A tryptophan on a lysine-rich helix is the most distinctive residue of this site on the ribonuclease P protein component from Flexibacter flexilis. The binder is a nanobody, numbered sequentially along its chain. All structures and binding outcomes here are computed, not measured.

Target: MDKNKASLSFGFGKNERLCSRKSIDELFRQHDASASAYPLRILAKYQPQGEAKGDDLQILISVPRRNFKRAVVRNLLKRRIREAYRLQKHLVNWPPIYPEKQLHIAFIYTAKEILPFQIIEKKLIWAVEKLKTALAQTPNT

Starting nanobody: QVQLVESGGGLVQAGGSLRLSCAASGFTSSSYITYWYRQAPGKEREWVAAIFQRFGMTEYADSVKGRFTISRDNAKNTVYLQMNSLKPEDTAVYYCYVPYRGDYWGQGTQVTVSA

Initially, binder residues I33, F52, M57 and E59 surround that tryptophan, W126, and E59 forms a salt bridge with the target's K130. Nearby, binder Y35 rests against target T133, and framework residue Y37 hydrogen-bonds to target Q137. Mutations are always in the nanobody, and each mutant is compared with the reference, the best design so far.

## Positions 31 and 32

Problem: How does S31A+Y32N in CDR1 fare?

Solution: It ranks far lower, and no reliable binding pose emerges. S31 had a backbone hydrogen bond to target N93, while Y32 had no stable contact. Alanine keeps its backbone, so the contacts alone do not explain the loss.

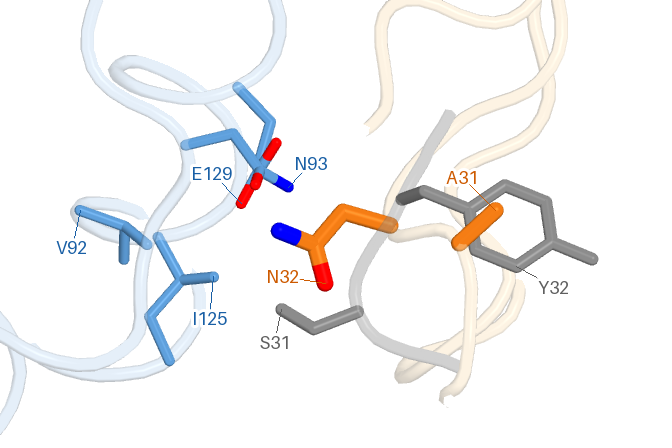
S31A+Y32N is overlaid on the earlier pose near target N93 and E129, with old side chains gray, new ones orange and target residues blue. Dashes in these pictures mark polar contacts in a single prediction; only those that persist from model to model count as bonds in the text.

## Positions 55 and 97

Problem: What follows from F55Y in CDR2 plus Y97H in CDR3?

Solution: Predicted affinity decreases sharply, leaving the pose uncertain. F55 lay against target K122 and I125, and Y97 grazed target T133. A hydroxyl may suit that greasy patch poorly, but either mutation could be responsible.

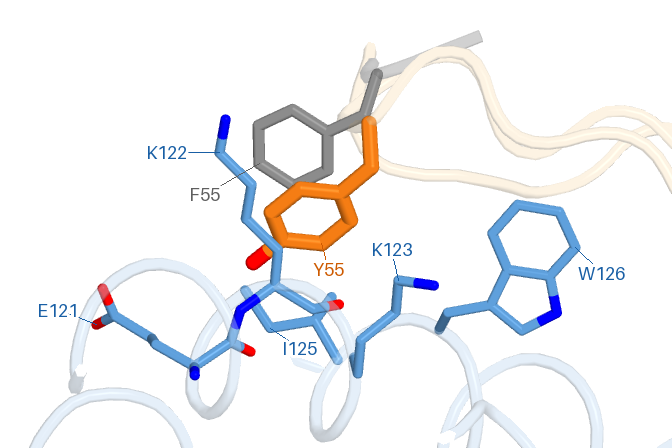
F55Y is overlaid on the earlier pose beside target K122 and I125.

## Positions 100 and 103

Problem: Where does Y100H+D103Q in CDR3 rank?

Solution: It ranks higher and becomes the reference. Neither old residue touched the target consistently; now H100 brushes target E129 and Q103 brushes target A136. Glutamine's extra length may help, though such faint contacts explain little.

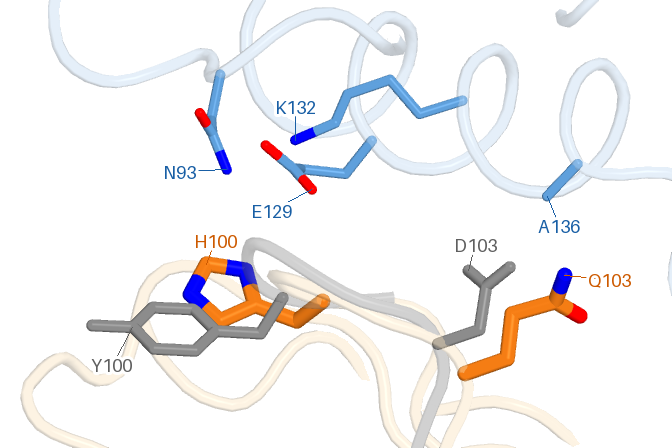
Y100H+D103Q is shown near target E129 and A136.

## Positions 31 and 101

Problem: What does S31N+R101K, in CDR1 and CDR3, do?

Solution: Predicted affinity increases, and both mutations are kept. In the reference, S31 only skims target I125 and E129, whereas the longer N31 hydrogen-bonds to E129. K101, like the arginine, just reaches target N93. The new bond is a plausible cause, though not isolated.

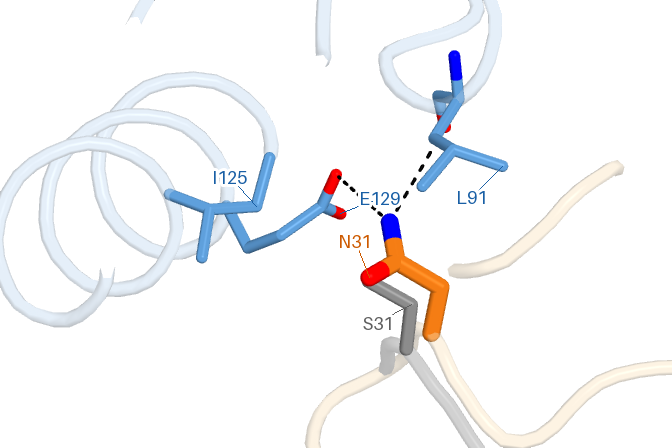
S31N is shown beside target I125 and E129.

## Positions 34, 99 and 103

Problem: How does T34I in CDR1 with P99H+Q103E in CDR3 compare?

Solution: The triple mutant ranks higher and takes over as the reference. H99 keeps proline's contact with target T133 and adds A136, against which E103 now also settles. Binder Y97 gains contact with T133 and a hydrogen bond to target Q137. Position 34 stays out of steady contact, so a closer-fitting CDR3 seems the likelier explanation.

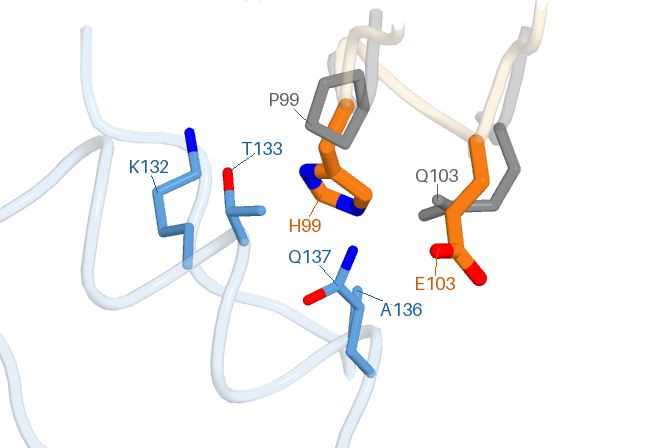
P99H+Q103E is shown with target T133, A136 and Q137.

## Positions 33 and 59

Problem: What happens with I33R in CDR1 plus E59D in CDR2?

Solution: Predicted affinity falls steeply, and the nanobody cannot be placed with confidence. I33 nestled against target W126, E129 and K130, while E59 touched W126 and paired with K130. Arginine brings bulk and positive charge near that lysine, and aspartate may be too short for the salt bridge.

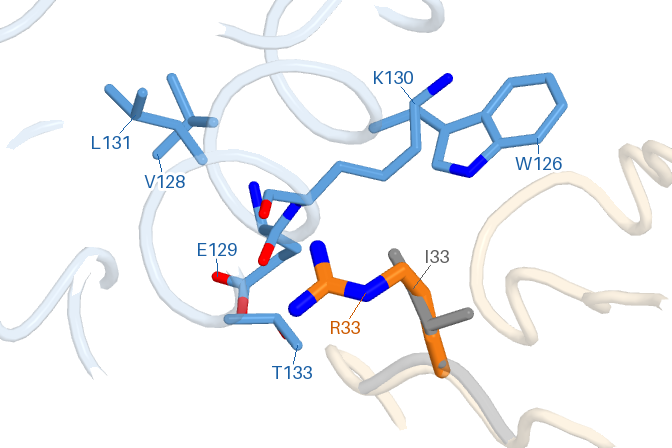
I33R is overlaid on the earlier pose among target W126, E129 and K130.

## Positions 54 and 55

Problem: How does CDR2 respond to R54Q+F55L?

Solution: The mutant ranks far lower, without a dependable pose. R54 hydrogen-bonded to target Q88, and F55 covered target K122 and I125. Glutamine has less reach and leucine lacks the flat ring; either loss could matter.

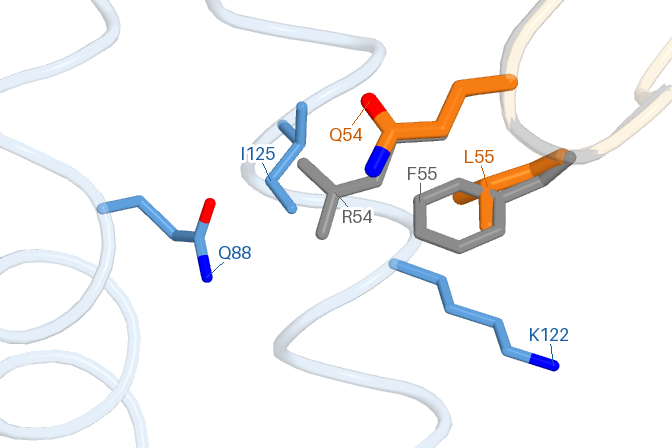
R54Q+F55L is overlaid on the earlier pose near target Q88, K122 and I125.

## Position 97

Problem: What is the effect of Y97E in CDR3?

Solution: Predicted affinity decreases. Tyrosine leaned on target T133 and Q137 and hydrogen-bonded to the latter, but glutamate holds no stable contact. Binder E103 also loses its fit against target A136, suggesting that the ring supports neighbouring contacts too.

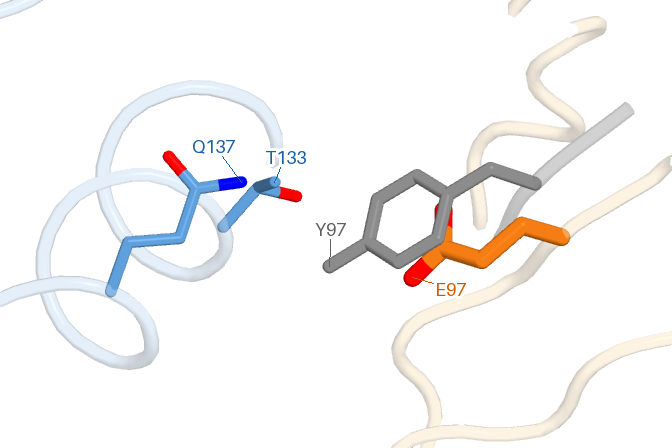
Y97E is shown beside target T133 and Q137.

## Positions 57 and 97

Problem: Where does M57W in CDR2 plus Y97H in CDR3 land?

Solution: It ranks far lower, and its pose is unresolved. Flexible M57 fitted against target K122, K123 and W126, where rigid tryptophan may be too large. Histidine probably cannot match tyrosine's reach to target Q137. Both mutants containing Y97H rank far lower, but neither tests it alone.

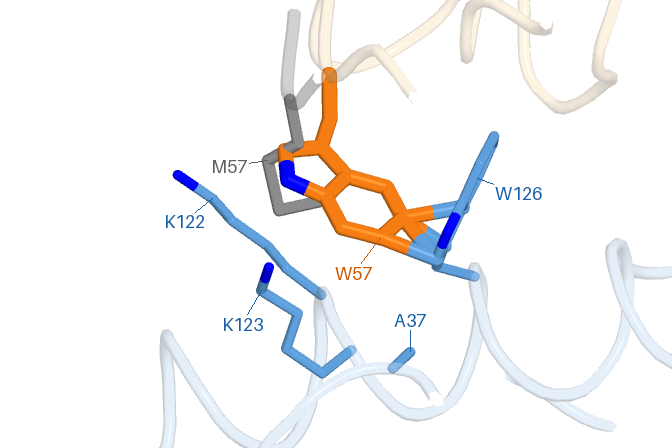
M57W is shown with target K122, K123 and W126.

## Position 52

Problem: What does F52L in CDR2 change?

Solution: Predicted affinity increases, making this the reference. Leucine keeps phenylalanine's hydrophobic contacts with target I125 and W126 but drops the one with charged E129. Binder N31 now hydrogen-bonds to target Q88 and meets I125, and K101 closes on target N93, although H99 loses T133. The smaller side chain may let the loops settle better.

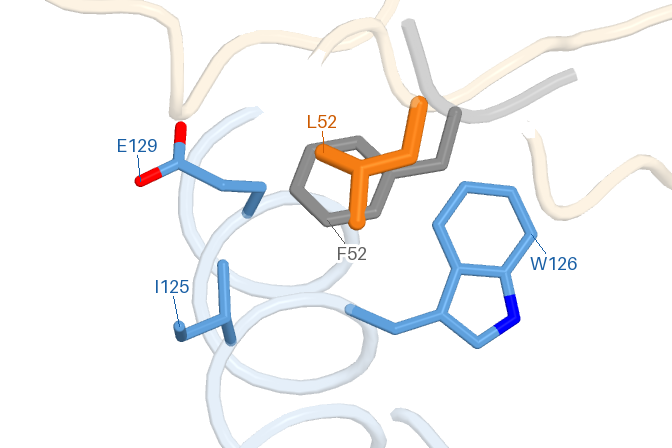
F52L is shown against target I125, W126 and E129.

## Positions 32, 33 and 101

Problem: How does Y32S+I33L in CDR1 with K101N in CDR3 fare?

Solution: It ranks far lower. Position 32 still grazes target E129, and L33 meets target W126, E129 and K130 as isoleucine did. Asparagine at 101 loosens the contact with target N93, but that seems too little to explain the drop.

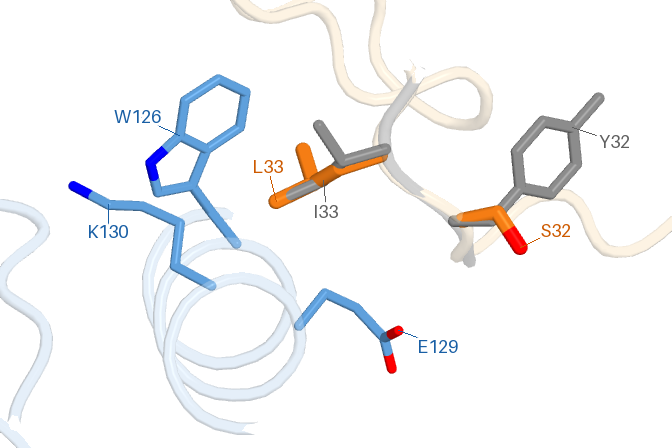
Y32S+I33L is shown near target W126, E129 and K130.

## Positions 99, 101 and 103

Problem: What comes of H99P+K101N+E103Q in CDR3?

Solution: Predicted affinity decreases. Proline touches target T133 in place of histidine's A136, and N101 only skims target N93. Q103 retains glutamate's contact with A136, so suspicion falls on the other two mutations.

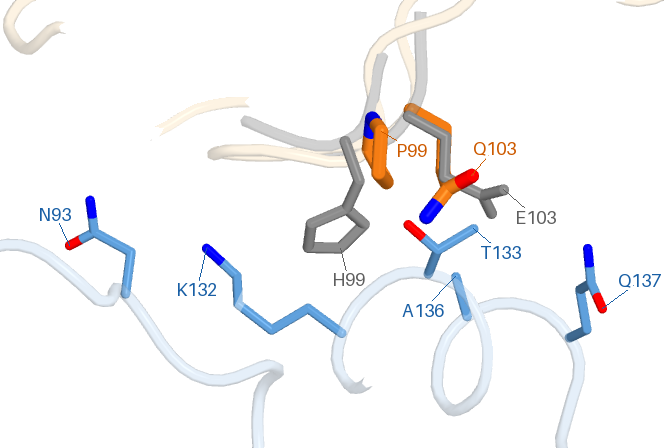
H99P+E103Q is shown with target T133, A136 and Q137.

## Positions 99 and 101

Problem: How does H99P+K101N compare when E103 is retained?

Solution: This mutant also ranks lower. Position 99 again trades target A136 for T133, and position 101 again slackens against target N93. The decrease therefore does not require E103Q.

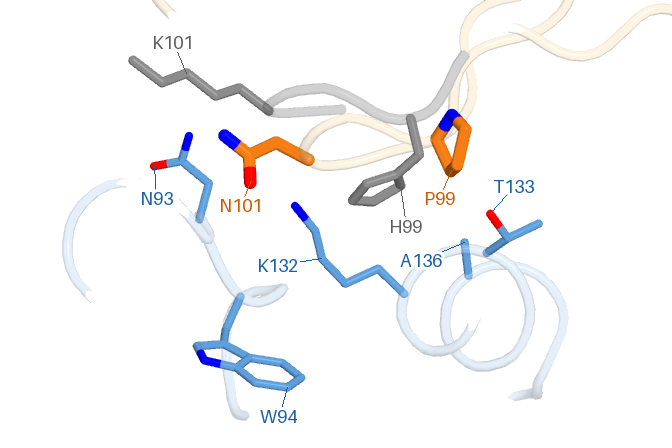
H99P+K101N is shown near target N93, T133 and A136.

## Positions 101 and 103

Problem: What about K101N+E103Q, with H99 retained?

Solution: Predicted affinity is about unchanged, and the reference stays. N101 has only a faint contact with target N93, while Q103 lies against target A136 and hydrogen-bonds to its backbone. These effects may offset each other, but the comparison points to H99P as the likely cost in the previous two mutants.

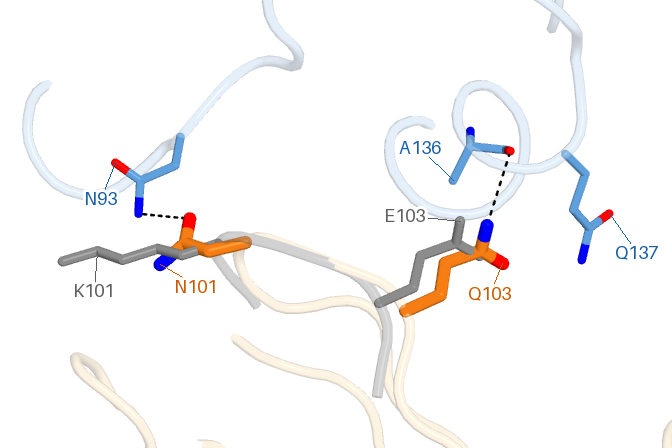
K101N+E103Q is shown with target N93 and A136.

## Position 33

Problem: What does I33L in CDR1 do alone?

Solution: Predicted affinity decreases greatly. Leucine still touches target W126, E129 and K130, but binder Y37 loses its hydrogen bond to target Q137. Moving the side chain's branch point may shift how the nanobody sits. This mutation could by itself account for the result with Y32S+I33L+K101N.

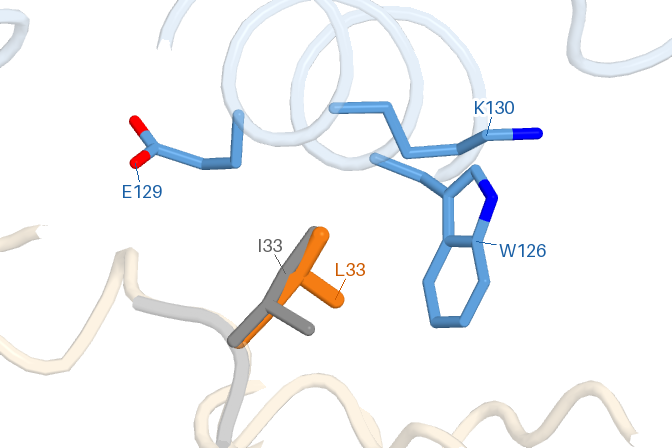
I33L is shown among target W126, E129 and K130.

## What the target wants

The best design is the F52L mutant, which carries S31N+T34I+F52L+P99H+Y100H+R101K+D103E. It ranks far higher than the start, and its interface is predicted with confidence.

Final nanobody: QVQLVESGGGLVQAGGSLRLSCAASGFTSSNYIIYWYRQAPGKEREWVAAILQRFGMTEYADSVKGRFTISRDNAKNTVYLQMNSLKPEDTAVYYCYVHHKGEYWGQGTQVTVSA

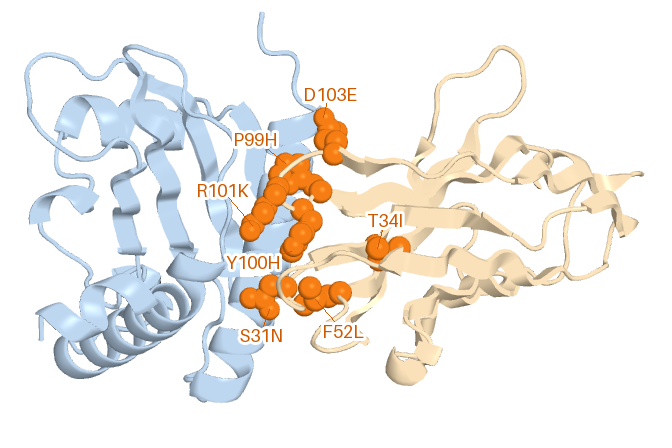
The final complex shows the target in pale blue, the binder in pale orange and the mutated side chains as orange spheres.

The predictions favor a closely fitted hydrophobic centre around target I125 and W126: isoleucine at binder position 33 and leucine rather than phenylalanine at 52, flanked by F55 and flexible M57. Single mutations support the choices at 33 and 52, while the evidence for 55 and 57 comes from pairs.

Around that centre, the favored design offers polar side chains with enough reach: E59 for target K130, and N31 and R54 for target Q88. Further along the helix, tyrosines at 35, 37 and 97 engage target T133 and Q137, and H99 and E103 cover target A136. K101 meets target N93, although asparagine there is tolerated together with glutamine at 103.

The predictions argue against I33L, Y97E and probably proline at 99. They also disfavor S31A+Y32N, F55Y+Y97H, I33R+E59D, R54Q+F55L and M57W+Y97H, without showing which member of each pair is responsible.